# Side-chain edits in a minibinder for a THAP-type domain-containing protein

The target is a THAP-type domain-containing protein from Boreoeutheria.

Target sequence: MVKCCSAIGCASRCLPNSKLKGLTFHVFPTDEKVKRKWVLAMKRLDVNAAGMWEPKKGDVLCSRHFKKTDFDRTTPNIKLKPGVIPSIFDSPSHLQTESSGSVFF

Starting binder sequence: SPYAGMSKAERRRFADATLAEMRRRVAKPGPLSASEMQAIIEMVINVMDAVDEQPKIKRAFIKAAREILKDRPEIKELADEIMAVYEDDQ

Predicted starting complex, target first:
């Protein structure tokens, strides 16, 4: 059973190869306020149902969505610092094929 | 946070500009589409994230946003739920 990152558009999967590439996977916090801030940071909303997505037990978010400074590296298992909110998500501007004049940097 | 480099004054201007845009979008005649509702809700989230550590700006934004959305029940409940997540940090 392979767990997938819960972020919209993220293809990260918890595989042995993923760990060799340095990806880690983190369960949603049990603190309800922090958990809700994670969901809001991910923008996983359903305006038609007037609700936020509700994570299930065991749902995960991969390490790509956190800054390096969000991790406590003082132990062999790299853990998120308490109360950390994910902040790195891909721009949804994304996959458009050259339809507006491109600004290349 | 994508707003980490912004000054307090820049955060205030961002919140005020967002309120003005929300007013324009809510004022259109007829029901809001799902994509229009999504855009307004994302505006709320973005400002709340940007002003979470500025309690005066946060309180002013919440008050104004509730007034703007009072006549749009299709999104008011979700917007209130979102803003409540941030209110308890004071």
């Amino acid at each position: 059973m392979v767990k997938c990152c819960s972020a919209i558009g993220c293809a990260s999967r918890c595989l042995p190869n993923s760990k060799l590439k340095g990806l880690t996977f983190h369960v949603f916090p049990t603190d309800e306020k922090v958990k809700r801030k994670w969901v809001l940071a991910m923008k996983r909303l359903d305006v038609n149902a007037a609700g936020m997505w509700e994570p299930k037990k065991g749902d995960v978010l991969c390490s790509r969505h956190f800054k390096k400074t969000d991790f406590d590296r003082t132990t062999p298992n790299i853990k998120l610092k308490p109360g950390v909110i994910p902040s790195i998500f891909d721009s949804p501007s994304h996959l458009q094929t050259e339809s507006s004049g491109s600004v290349f940097f | 946070s994508p707003y980490a480099g912004m000054s307090k004054a820049e955060r205030r201007r961002f919140a005020d500009a967002t309120l003005a845009e929300m007013r324009r979008r809510v004022a259109k005649p007829g029901p809001l589409s799902a994509s229009e509702m999504q855009a307004i809700i994302e505006m709320v989230i973005n400002v709340m994230d940007a002003v979470d550590e500025q309690p005066k700006i946060k309180r002013a934004f919440i008050k104004a946003a509730r007034e703007i959305l009072k006549d749009r029940p299709e999104i008011k409940e979700l917007a209130d739920e979102i803003m409540a997540v941030y209110e308890d940090d004071q």

Nothing here is measured: every structure and every effect on binding is a computed prediction.

## 1. Ile82 to Tyr

Ile82, in helix 4 of the binder, rests against the target's Leu40. Would editing it to Tyr strengthen the binder's grip?

No, the predicted grip is far weaker, and the binder can no longer be placed on the target with confidence. A large ring with a polar tip probably does not fit the space Ile fills. The starting binder remains the parent sequence, the best so far and the basis for the next edit.

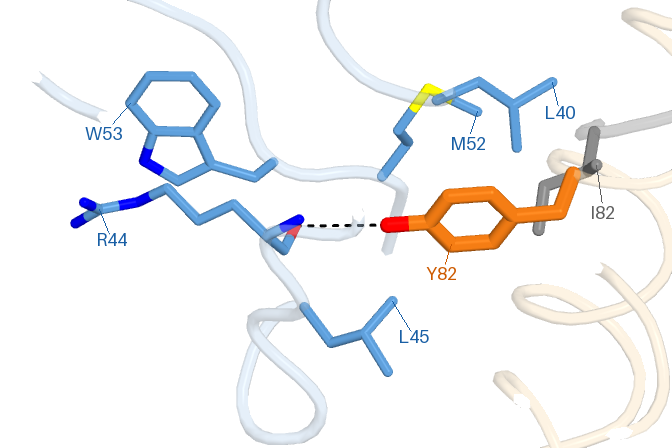
Binder Ile82 to Tyr, with the old side chain gray, the new one orange and target residues, including Leu40, Met52 and Trp53, blue. Each close-up shows one of several predicted models, with close polar atoms joined by dashes; the text goes by what most predictions agree on, which may be fewer bonds.

## 2. Ile45 to Phe

Ile45, in binder helix 2, nestles among the target's Leu40, Lys43 and Leu45. Does editing it to Phe hurt binding?

Yes, predicted binding suffers badly, and the parent sequence stays. No reliable arrangement of the complex emerges. Both residues are hydrophobic, so the likely trouble is the size and flat shape of the ring.

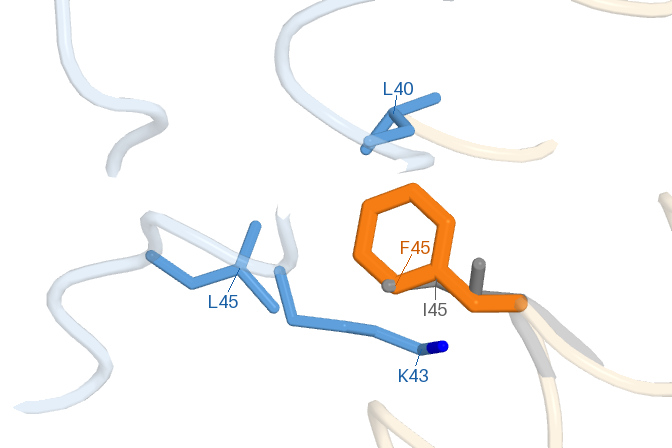
Binder Ile45 to Phe, laid onto the parent's pose beside target Leu40, Lys43 and Leu45.

## 3. Pro2 to Gln

Pro2, in the binder's opening loop, has no steady contact with the target. Is binding lower or higher with Gln here?

It is predicted to be higher, and this design becomes the parent sequence. Gln2 only grazes the target's Ser87, too little contact to explain the gain.

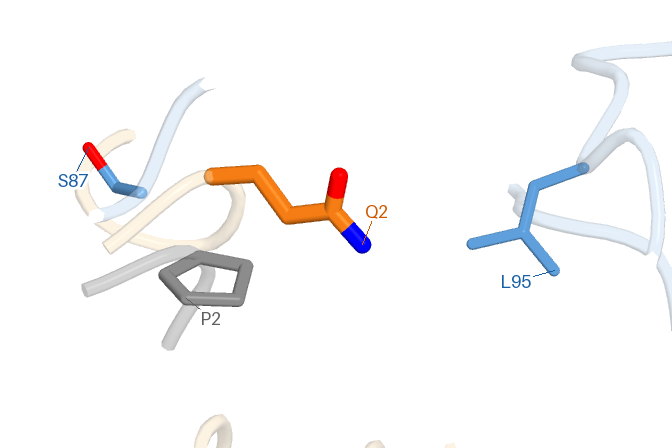
Binder Pro2 to Gln, with target Ser87 and Leu95.

## 4. Glu42 to Arg

Glu42, in binder helix 2, lies against the target's Lys43. Would Arg in its place tighten the hold?

No, the modelled hold is much weaker, and the edit is dropped. Arg42 still lies against Lys43, but the binder's Tyr86 loses its packing with the target's Lys37. Turning a negative side chain positive beside a lysine probably replaces attraction with repulsion.

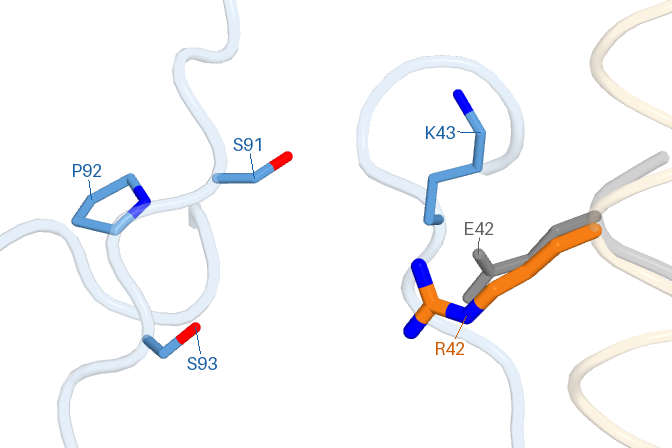
Binder Glu42 to Arg, with target Lys43, Ser91, Pro92 and Ser93.

## 5. Ala34 to Phe

Ala34, in binder helix 2, just brushes the target's Val47 and Asn48. Does editing it to Phe harm binding?

Yes, computed binding suffers, so Ala34 stays. The ring packs against both Val47 and Asn48, and these contacts do not account for the loss. Fuller contact alone does not guarantee a better design.

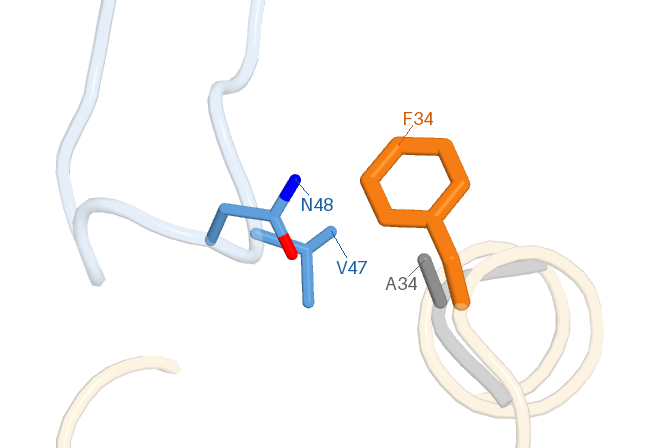
Binder Ala34 to Phe, with target Val47 and Asn48.

## 6. Asn46 to Thr

Asn46, in binder helix 2, forms a hydrogen bond with the target's Lys43. Is binding lower or higher after an edit to Thr?

It is far lower in the prediction, and the parent sequence keeps Asn46. Thr46 hardly reaches Lys43, the hydrogen bond is gone, and the binder's Ile45 also stops packing against that lysine. Thr is polar too, but is probably too short to hold Lys43 in place.

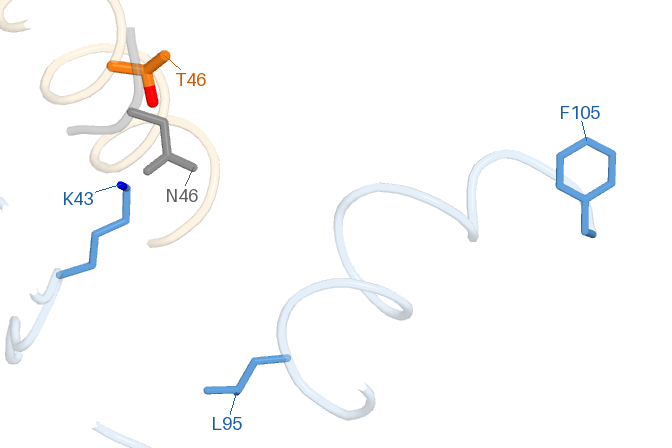
Binder Asn46 to Thr, with target Lys43, Leu95 and Phe105.

## 7. Asp89 to Lys

Asp89, in the binder's closing loop, makes glancing contact with the target's Lys33. Would editing it to Lys strengthen the grip?

No, predicted binding stays roughly where it was, and the parent sequence stands. Lys89 finds no steady partner, while the binder's Asp88 gains a salt bridge to the target's Lys33. That neighboring acid may make up for the one removed.

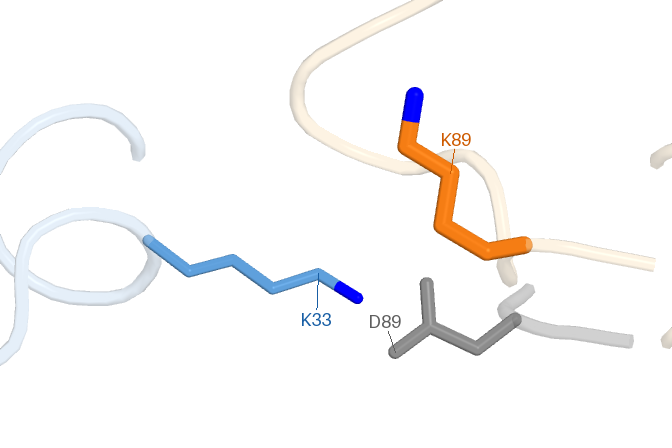
Binder Asp89 to Lys, with target Lys33.

## 8. Asp49 to Met

Asp49, in binder helix 2, makes no lasting contact with the target. Does replacing it with Met hurt binding?

No, it is predicted to help, and Met49 joins the parent sequence. The new side chain packs against Ala41 in a target helix. Long, flexible and nonpolar, Met can probably cover a small hydrophobic surface that suits the short, charged Asp poorly.

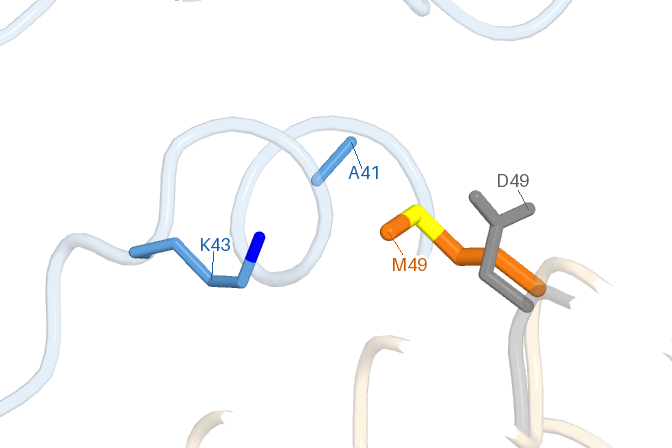
Binder Asp49 to Met, with target Ala41 and Lys43.

## 9. Ile41 to Ala

Ile41, in binder helix 2, presses against the target's Leu45 and Val47. Is binding lower or higher once it becomes Ala?

Modelled binding is higher, and the edit is carried into the parent sequence. The binder's new Ala41 only skims Leu45, but other binder residues gain contacts: Gln38 hydrogen-bonds to the backbone of target Lys43, Ile45 packs against target Leu45, and Glu77 meets target Ala50. Removing bulk may let the surrounding surfaces settle together.

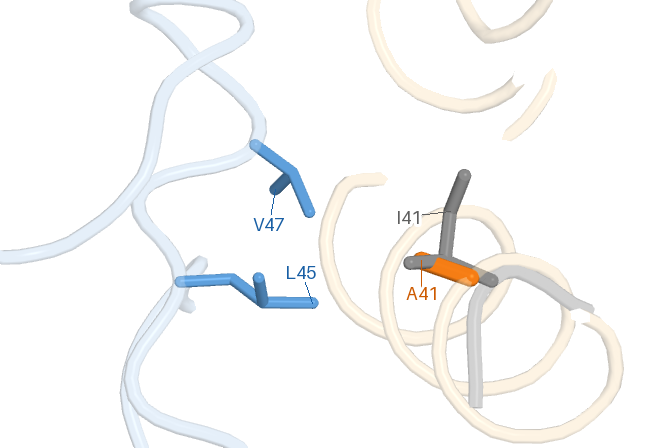
Binder Ile41 to Ala, with target Leu45 and Val47.

## 10. Glu77 to Lys

Glu77, in binder helix 4, now rests on the target's Ala50. Would Lys here give a firmer grip?

No, the expected grip is about the same, so Glu77 stays. Lys77 touches Ala50 only lightly. Alanine has no charge to favor either residue, and this contact probably contributes little.

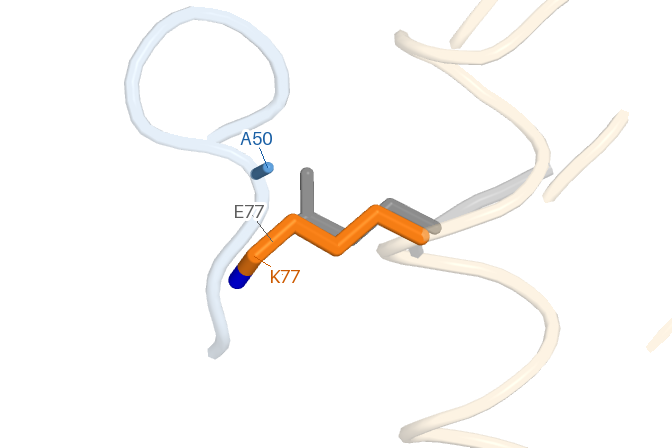
Binder Glu77 to Lys, with target Ala50.

## 11. Gln2 to Pro

Gln2, in the binder's opening loop, grazes the target's Ser87. Does returning it to Pro cost any binding?

No, the edit is essentially neutral in the prediction, and the parent sequence keeps Gln2. Pro2 packs against Ser87, and the binder's Glu21 gains contact with the target's Phe105. The advantage of Gln in design 3 does not reappear, so it may depend on the rest of the sequence.

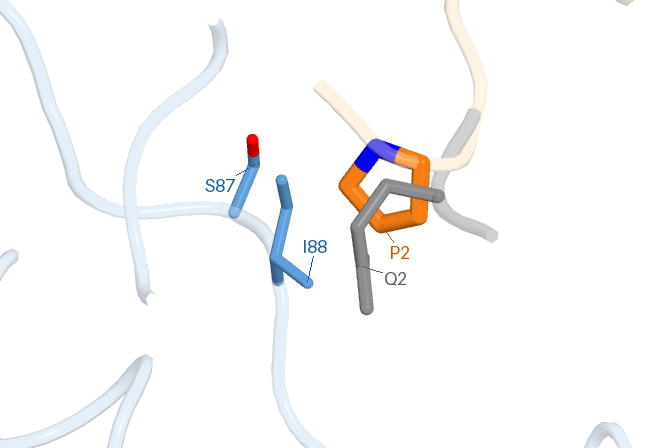
Binder Gln2 to Pro, with target Ser87 and Ile88.

## 12. Arg12 to Lys

Arg12, in binder helix 1, has no steady partner on the target. Is binding lower or higher with Lys?

Neither: computed binding is essentially the same, and Arg12 is retained. Lys12 also lacks a partner, and keeping the positive charge probably makes this a mild change. The binder's Glu21 and Met43 gain packing against the target's Phe105, without evident benefit.

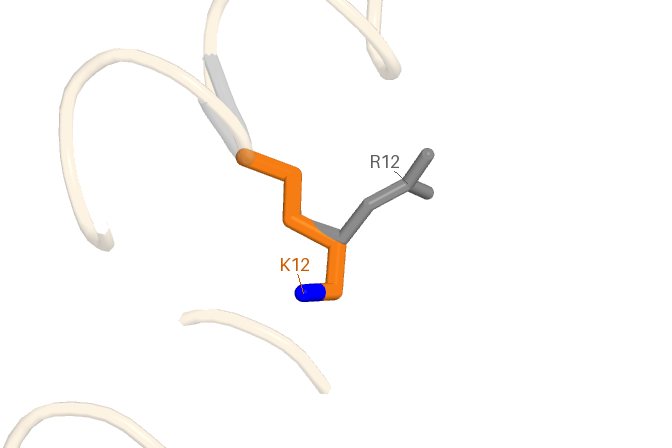
Binder Arg12 to Lys, with the old binder laid onto the new pose and no target residue close enough to draw.

## 13. Ser35 to Ala

Ser35, in binder helix 2, makes no consistent target contact. Would editing it to Ala strengthen binding?

No, predicted binding hardly moves, and the parent sequence is unchanged. Ala35 does not engage the target either, which suggests that the serine hydroxyl does little for the interface.

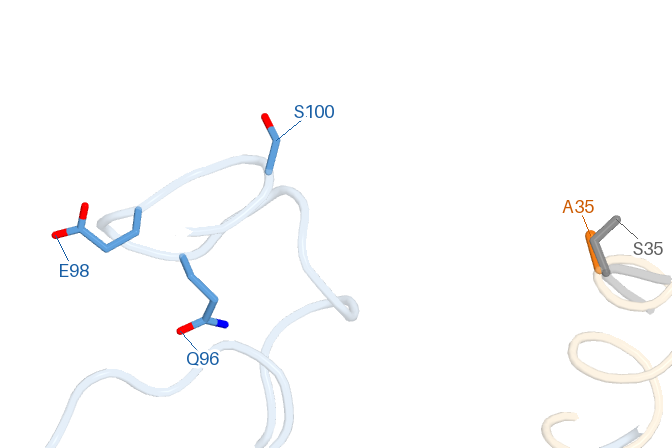
Binder Ser35 to Ala, with target Gln96, Glu98 and Ser100.

## 14. Gln38 to Arg

Gln38, in binder helix 2, hydrogen-bonds to the backbone of target Lys43 and leans on target Val47. Does an edit to Arg hurt binding?

No, the modelled effect is about neutral, and Gln38 stays. Arg38 instead bonds to the backbone of the target's Leu45 and packs against that residue. Both side chains can donate hydrogen bonds, so one attachment to this target loop probably substitutes for the other.

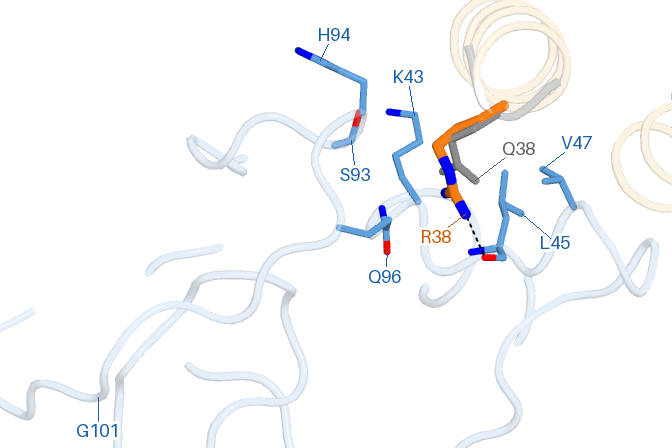
Binder Gln38 to Arg, with target residues including Lys43, Leu45 and Val47.

## 15. Ser35 to His

Ser35, in binder helix 2, still has no steady hold on the target. Is binding lower or higher with the larger His?

Neither: the prediction is much the same, and the edit is set aside. His35 forms no lasting target contact. With Ser, Ala and His faring alike, this position appears to lie outside the working interface.

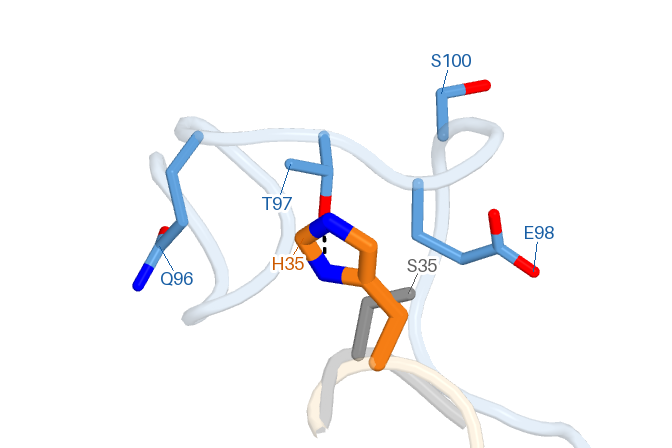
Binder Ser35 to His, with target Gln96, Thr97, Glu98 and Ser100.

## 16. Met37 to Lys

Met37, in binder helix 2, sits against the target's Val47. Would editing it to Lys improve the grip?

No, the computed grip stays roughly as it was, and the parent sequence keeps Met37. The new lysine also sits against Val47, while the binder's Met43 picks up contact with the target's Phe105. The hydrocarbon stem of Lys can probably stand in for Met.

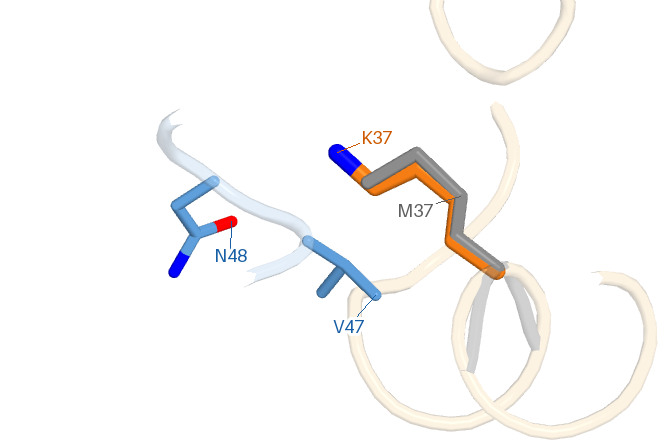
Binder Met37 to Lys, with the old binder laid onto the new pose beside target Val47 and Asn48.

## 17. Val85 to Gln

Val85, in binder helix 4, fits against Arg36, Lys37 and Leu40 on a target helix. Does replacing it with Gln hurt binding?

Yes, predicted binding suffers greatly, and Val85 stays. Gln85 still meets the target's Arg36 and Leu40 but trades Lys37 for Met52. Elsewhere, binder Glu77 loses its packing with target Ala50, and the backbone of binder Glu87 loses its hydrogen bond to target Lys33. A longer, polar side chain in this snug site probably disturbs how helix 4 sits.

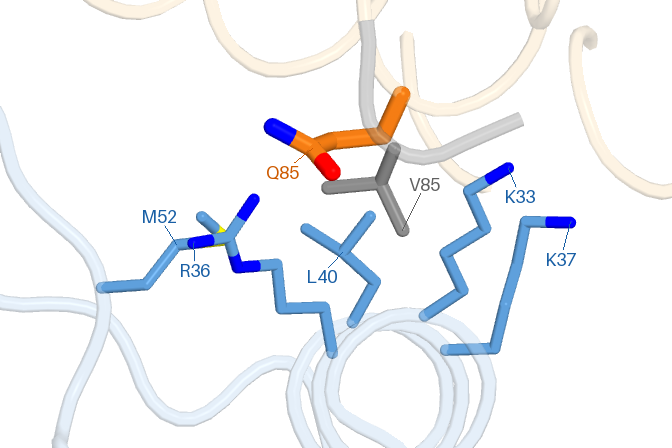
Binder Val85 to Gln, with target Lys33, Arg36, Lys37, Leu40 and Met52.

## The best design and what the target wants

The best design carries Pro2 to Gln, Ile41 to Ala and Asp49 to Met. It is predicted to bind far better than the starting binder, and its interface is modelled with confidence.

Final binder sequence: SQYAGMSKAERRRFADATLAEMRRRVAKPGPLSASEMQAIAEMVINVMMAVDEQPKIKRAFIKAAREILKDRPEIKELADEIMAVYEDDQ

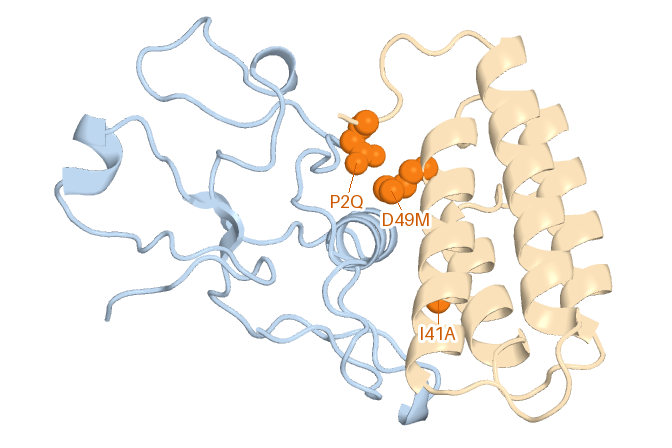
The whole final complex, with the target pale blue, the binder pale orange and the side chains that differ from the start as orange spheres.

The predictions favor an interface carried by binder helices 2 and 4, with compact, branched hydrophobic residues around the target's Leu40. The binder's Ile45, Ile82 and Val85 fill that role; the aromatic rings tried at the first two and Gln at the third are strongly disfavored. Around them, in contacts no edit tests directly, binder Leu78 covers target Val47, Ala50 and Gly51, binder Glu81 meets target Met52, and binder Tyr86 rests on target Lys37 and Leu40. Binder Asp52 adds a salt bridge to that same lysine.

Beside the target's Lys43, the predictions favor the binder's acidic Glu42 and hydrogen-bonding Asn46, and argue strongly against Arg and Thr in their respective places. At binder position 38, either Gln or Arg can reach the target's backbone.

The predictions also favor nonpolar Met at binder position 49 and small Ala at 34 and 41, where the bulkier residues tried make fuller contact yet fare worse. Binder positions 12, 35, 37, 77 and 89 tolerate the edits tried, and the preference at position 2 is inconsistent. Above all, the favored designs avoid crowding the target's Leu40 and preserve the polar partners of its Lys43.